# Substitutions in a minibinder against Rpo7

The target was Rpo7, a subunit of the DNA-directed RNA polymerase of the archaeon Saccharolobus solfataricus. Its binding site consisted mostly of β-strands, with nearby loops and helices, and mixed hydrophobic patches with charged side chains. A 94-residue minibinder covered it with three helices and two strands. All structures and binding effects described here were computed, not measured.

Target sequence: MYKLIKARSIVRIPPNEFGKPLNEIALNELRQQYQEKILKDLGLVLAILNVKTSEEGILVFGDGATYHEVEFDMITYVPVVQEVVEGEVLQVDNYGIFVNLGPMDGLVHISQITDDTLKYDNVRGIIFGEKSKKVIQKGDKVRARVISVASTVTGRLPRIALTMRQPYLGKLEWITQTKK

Starting binder sequence: SRRERERERLQRELERLLVQLFESMEIVEKEKKKVRVGDQELEVEIPVIKPDKRPEDDEKFIRELQTNRNPEIRRWRELKRKIQEVFRRMRELN

Predicted starting complex, target first:
Amino acid sequence: MYKLIKARSIVRIPPNEFGKPLNEIALNELRQQYQEKILKDLGLVLAILNVKTSEEGILVFGDGATYHEVEFDMITYVPVVQEVVEGEVLQVDNYGIFVNLGPMDGLVHISQITDDTLKYDNVRGIIFGEKSKKVIQKGDKVRARVISVASTVTGRLPRIALTMRQPYLGKLEWITQTKK
Amino acid sequence: SRRERERERLQRELERLLVQLFESMEIVEKEKKKVRVGDQELEVEIPVIKPDKRPEDDEKFIRELQTNRNPEIRRWRELKRKIQEVFRRMRELN
């Protein structure tokens, strides 16, 4: 899910930046520190906005820089277990499909696509059901639920496991044609 | 470079879409906490969804997606689709 987080911190402004607009300096420093990084409890940082830098700076003994309080908005993405997501199939393999959720990807294992018996066609790069005649391929739009999120310690993107074996989940083509 | 300018354009479009996504949201509660990132400490206000207000993982939310009757959910869904397209285009630049 996307989150809008209001944050406060302290930014170091080095002497060689003096005279530039404070918010411009702070924005660049905050982007270097946080943007495109995964922060514990906050998620993947997608944007830093609305930077407000205190005009009053603090000198620290032995450091020629000034330290300023800053307020800013941070927009993050956090995968959440049980969340229903929609995305596009990026890749089809014999063990499942990779789905683009936007800032992150998820995996639907082949056993989690349908309750039908499915086969992989490596020539066409598709998964298909012989009885149901359902086909799933790269570019298909799907709706799935997050069943697990496995975090890494190296700042790499988490592993997101998805299912489509629940009511109203699956390839959007399949579920928009279903009558209740 | 052209790649850098296009990436900056896509980043601005992403930011515009993300702002629109939050313009119609009701934030039920905020939790203040301190988060440590390396040697830095962040004081943050995180939106907290009440236990009975989890529309994205609720059976009601799934049914509203399926019926396509709620205009706010349709708008939210369309914004998310546009955001996903921006990320797809960013990925193609690499």

Each trial altered the baseline, meaning the best design up to that point, and was compared with it.

## Trial 1: Val37Ile

Val37, in the binder's first strand, rested against target Tyr34 and Leu39. Substituting isoleucine left the prediction essentially unchanged, and valine stayed. Isoleucine touched the same residues, so its extra methyl group apparently added little.

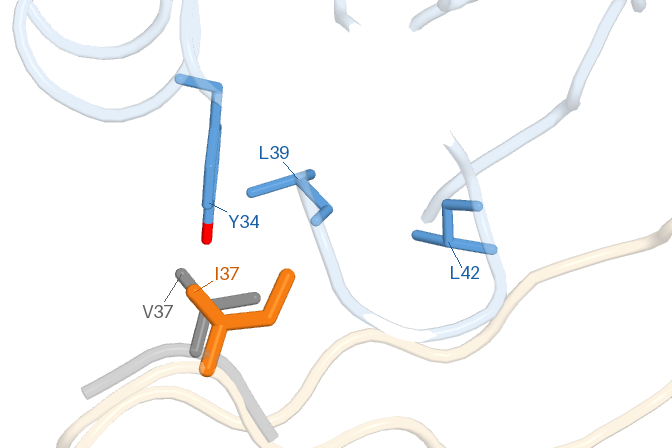
Val37Ile near target Tyr34, Leu39 and Leu42, with the old side chain gray, the new one orange and target residues blue. The close-ups each come from a single predicted structure, whose polar contacts are dashed; some don't hold up in repeat predictions, and the text doesn't count them.

## Trial 2: Leu42Trp

Binder Leu42, in the second strand, lay against target Tyr34. Tryptophan came out level in the prediction and was not kept. It met target Ser9 and Ile10 instead, while binder Glu43 lost its backbone hydrogen bond to target Arg8. New packing may have been offset by poorer strand pairing.

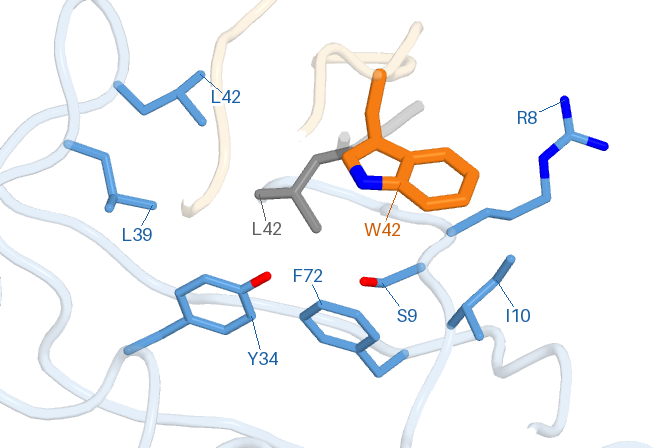
Leu42Trp with target Arg8, Ser9, Ile10 and Tyr34.

## Trial 3: Ile62Leu

In the binder's second helix, Ile62 contacted target Val84 and Tyr168. Leucine gave a slight predicted gain and entered the baseline. It kept those partners, and additional contacts included binder Glu59 with target Tyr168 and binder Gln66 with target Ile175. Leucine branches farther from the backbone and generally suits helices better, which may have helped this helix settle onto the patch.

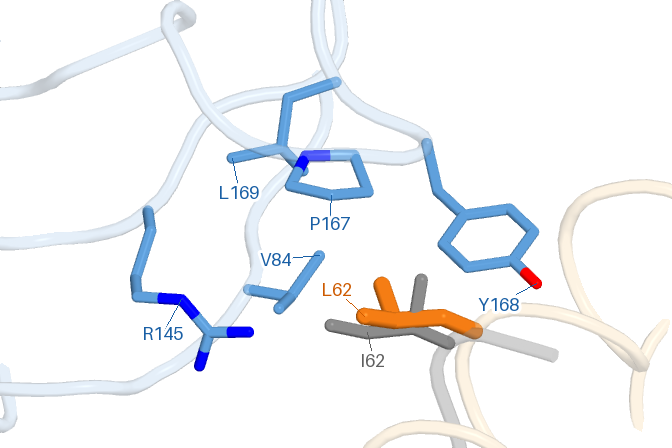
Ile62Leu beside target Val84, Pro167 and Tyr168.

## Trial 4: Ile46Asp

Ile46, in the binder's second strand, touched target Leu42. Aspartate came out ahead in the prediction and was carried forward. It still reached Leu42 and added a salt bridge to target Lys3, to which the backbone of binder Pro47 now hydrogen-bonded. Pairing with this positive charge probably offered more than hydrophobic contact alone.

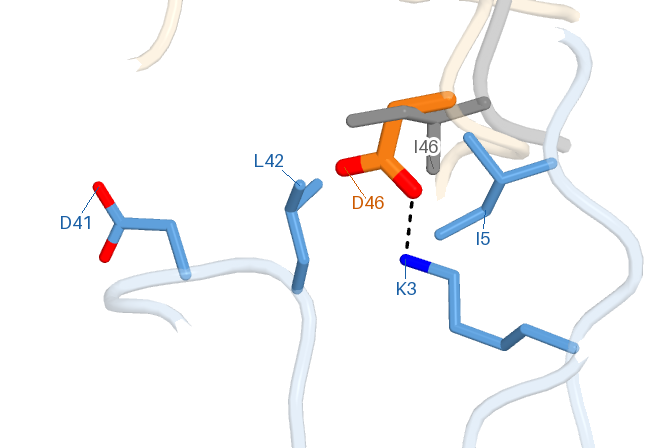
Ile46Asp among target Lys3, Ile5, Asp41 and Leu42.

## Trial 5: Arg63Ile

Binder Arg63, in the second helix, leaned on target Tyr168. With isoleucine the prediction hardly moved, and the baseline stood. The tyrosine contact survived, suggesting that it depended on nonpolar atoms rather than charge.

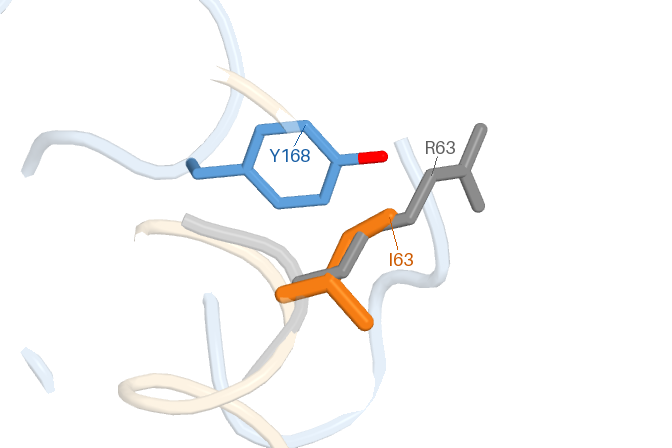
Arg63Ile next to target Tyr168.

## Trial 6: Asp46Ile and Glu56Leu

Binder Asp46 paired with target Lys3 and touched target Leu42, whereas Glu56, in a binder loop, had no consistent partner. Together the substitutions produced a predicted loss and were discarded. Leu56 reached target Met1 and Glu83, but Ile46 gave up the salt bridge and only grazed target Leu42. Trial 4 made the missing aspartate a likely cause, although Leu56 may have contributed.

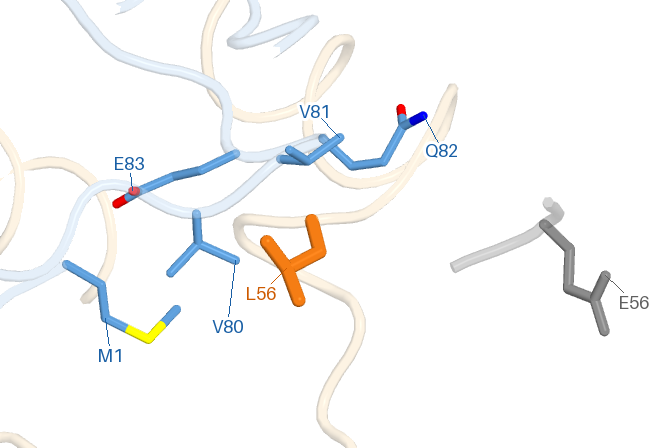
Glu56Leu near target Met1 and Glu83, with the old binder superimposed on the new pose.

## Trial 7: Arg7Asn

Arg7, in the binder's first helix, made no lasting contact with Rpo7. Asparagine brought neither a predicted gain nor a loss and was not adopted. It found no stable partner either, as might be expected of a peripheral position.

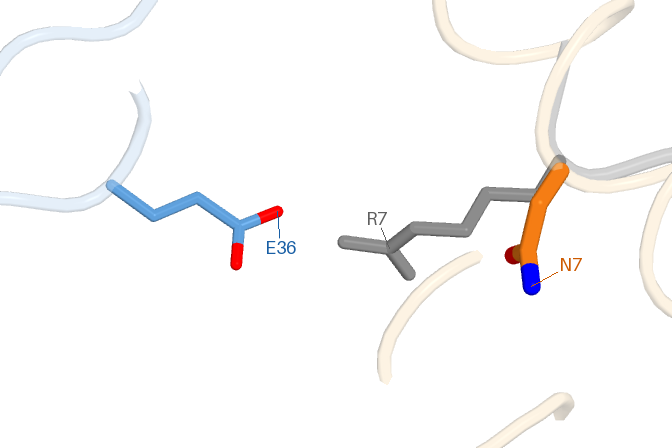
Arg7Asn with target Glu36.

## Trial 8: Arg88Lys

From the binder's third helix, Arg88 formed a salt bridge with target Glu88. The lysine variant roughly tied in the prediction, so arginine remained. Lysine preserved the bridge, implying that either positive side chain could serve.

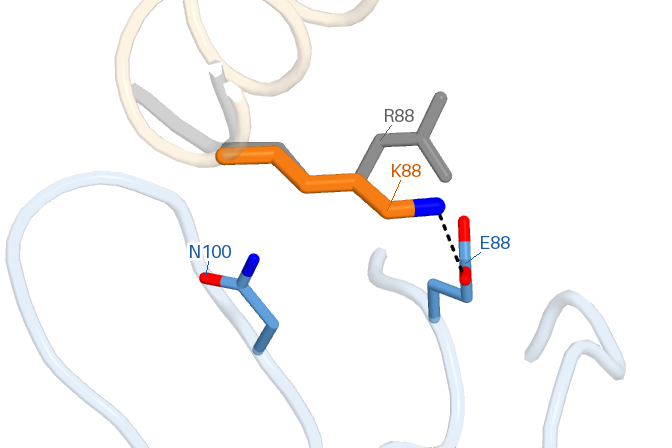
Arg88Lys beside target Glu88 and Asn100.

## Trial 9: Glu41Ile and Glu56Leu

Glu41, in the binder's second strand, hydrogen-bonded through its backbone to target Ser9, while loop residue Glu56 lacked a regular partner. This variant came out behind in the prediction and was dropped.

Ile41 kept the backbone bond. Leu56 touched target Glu83 and bonded through its backbone to target Arg145, whose salt bridge shifted from binder Asp58 to Asp57. Binder Asp46 and Pro47 also lost some packing. Glu56Leu had now appeared in two predicted losses, perhaps because leucine suited these charged surroundings poorly, but neither trial isolated it.

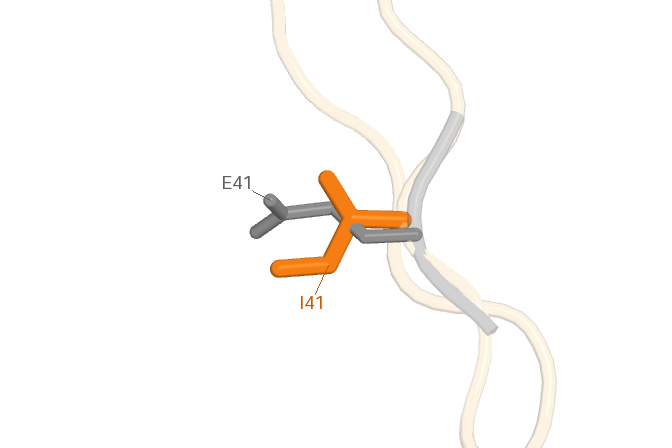
Glu41Ile, with no target residue near enough to be drawn.

## Trial 10: Glu43Asp and Arg91Lys

Binder Glu43, in the second strand, held target Arg8 by backbone pairing and a salt bridge, and Arg91, in the third helix, paired with target Asp105. Shortening both made no appreciable difference to the prediction, and neither substitution was retained. Lys91 maintained its bridge. Asp43 lost its own but still touched Arg8 and kept the backbone bond, suggesting that this charge pair was dispensable.

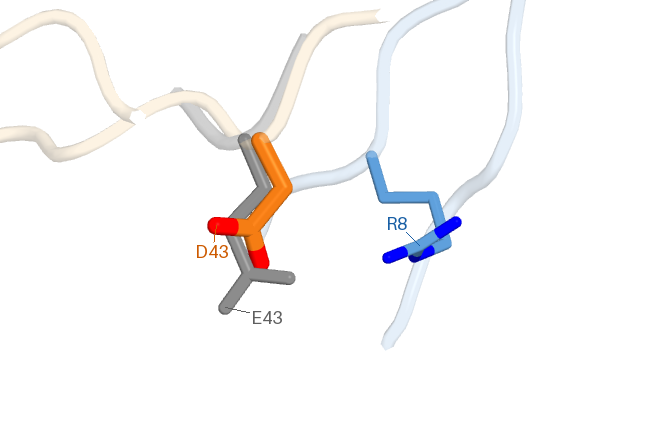
Glu43Asp alongside target Arg8.

## Trial 11: Asp58Gln

Asp58, in the binder's second helix, made a salt bridge with target Arg145. Glutamine was predicted to do about as well, leaving the baseline in place. It hydrogen-bonded to the same arginine, so a neutral polar partner seemed sufficient.

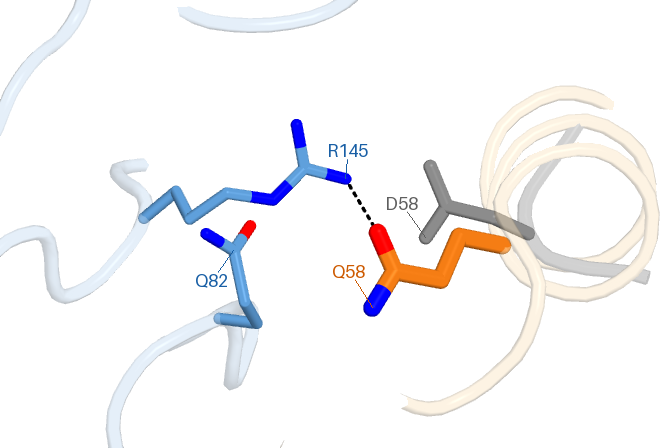
Asp58Gln near target Gln82 and Arg145.

## Trial 12: Ile49Asp

Binder Ile49, in the second strand, sat against target Met1 and Val80. The prediction for aspartate was about even, and isoleucine stayed. Asp49 scarcely reached either residue, which suggested that this packing contributed little.

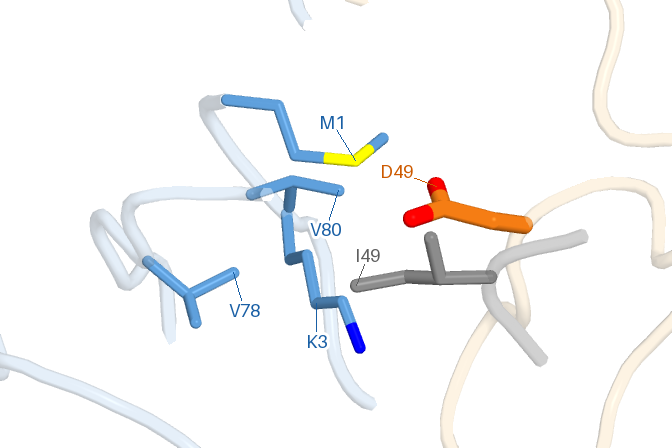
Ile49Asp with target Met1, Lys3 and Val80.

## Trial 13: Gln40Phe

Gln40, also in the binder's second strand, contacted target Gln33. Phenylalanine led to a predicted loss and was set aside. It touched target Ile10 as well as Gln33, while binder Lys80 lost contact with target Tyr2. The contacts did not clearly explain the result, though the ring could not offer the hydrogen bonds that glutamine made in several other variants.

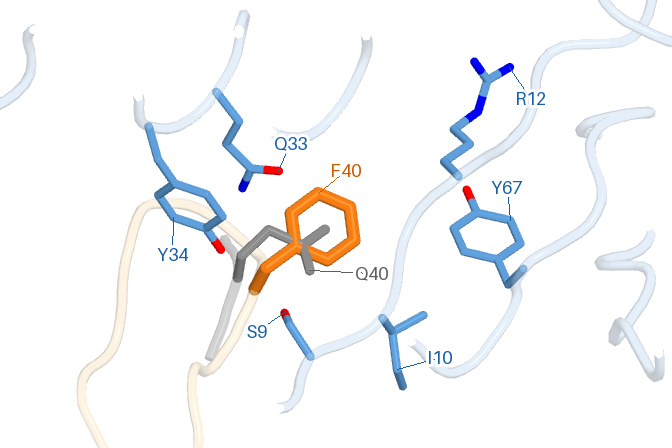
Gln40Phe among target Ser9, Ile10 and Gln33.

## Trial 14: Pro47Ser and Arg88Lys

Pro47, in the binder's second strand, lay against target Lys3, Leu4 and Ile5, with a backbone hydrogen bond to Lys3. Binder Arg88 paired with target Glu88. The double substitution came out ahead in the prediction and became the baseline.

Ser47 formed a backbone-to-backbone hydrogen bond with target Leu4, binder Val48 gained contact with target Met1, and Lys88 kept the salt bridge. Because Arg88Lys alone had been neutral on the same baseline, Pro47Ser probably supplied the gain. Proline has no backbone NH to donate, so replacing it plausibly let the strands pair further.

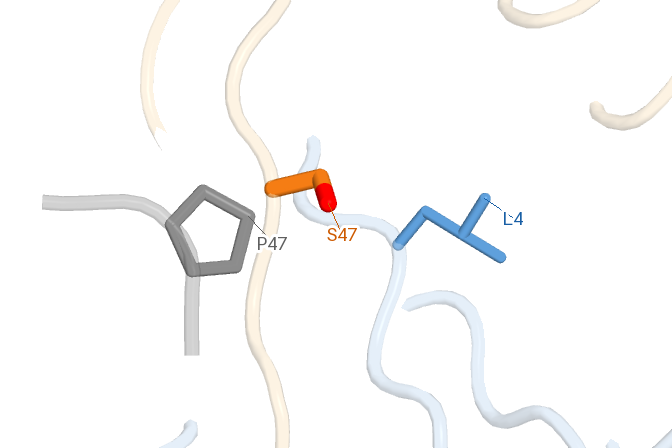
Pro47Ser beside target Leu4, with the old binder superimposed on the new pose.

## The resulting design

The best design overall carried Ile46Asp, Pro47Ser, Ile62Leu and Arg88Lys. It showed a large predicted gain over the start, and its interface was modelled with confidence.

Final binder sequence: SRRERERERLQRELERLLVQLFESMEIVEKEKKKVRVGDQELEVEDSVIKPDKRPEDDEKFLRELQTNRNPEIRRWRELKRKIQEVFKRMRELN

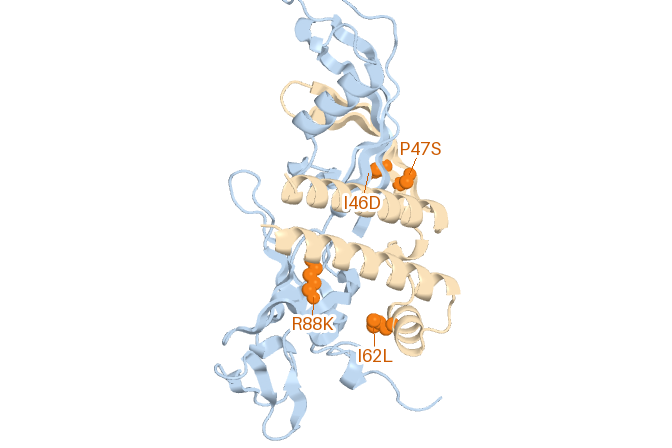
The whole final complex, with Rpo7 pale blue, the binder pale orange and side chains that differ from the start as orange spheres.

## What Rpo7 wants from a binder

The predictions favored a binder strand whose backbone at positions 43, 45 and 47 paired with target Arg8, Lys6 and Leu4. Along it, they preferred serine to proline at 47, an acidic residue at 46 facing target Lys3, and polar glutamine at 40.

The helices supplied hydrophobic packing, with leucine slightly preferred at binder position 62, against target Val84 and Tyr168. Binder Leu18, Leu21, Phe22 and Ile83 surrounded target Tyr2, and binder Phe87 covered target Leu46 and Pro103. Binder Glu15 and Arg77 complemented target Arg31 and Glu86. Apart from 62, these positions were never varied, so their importance was inferred from contacts. At binder positions 88 and 91, either arginine or lysine paired with the target's acids.

The predictions argued against phenylalanine at binder position 40, isoleucine at 46, proline at 47 and, less certainly, leucine at 56 or isoleucine at 41. Extra bulk at 37 or 42 brought no predicted benefit.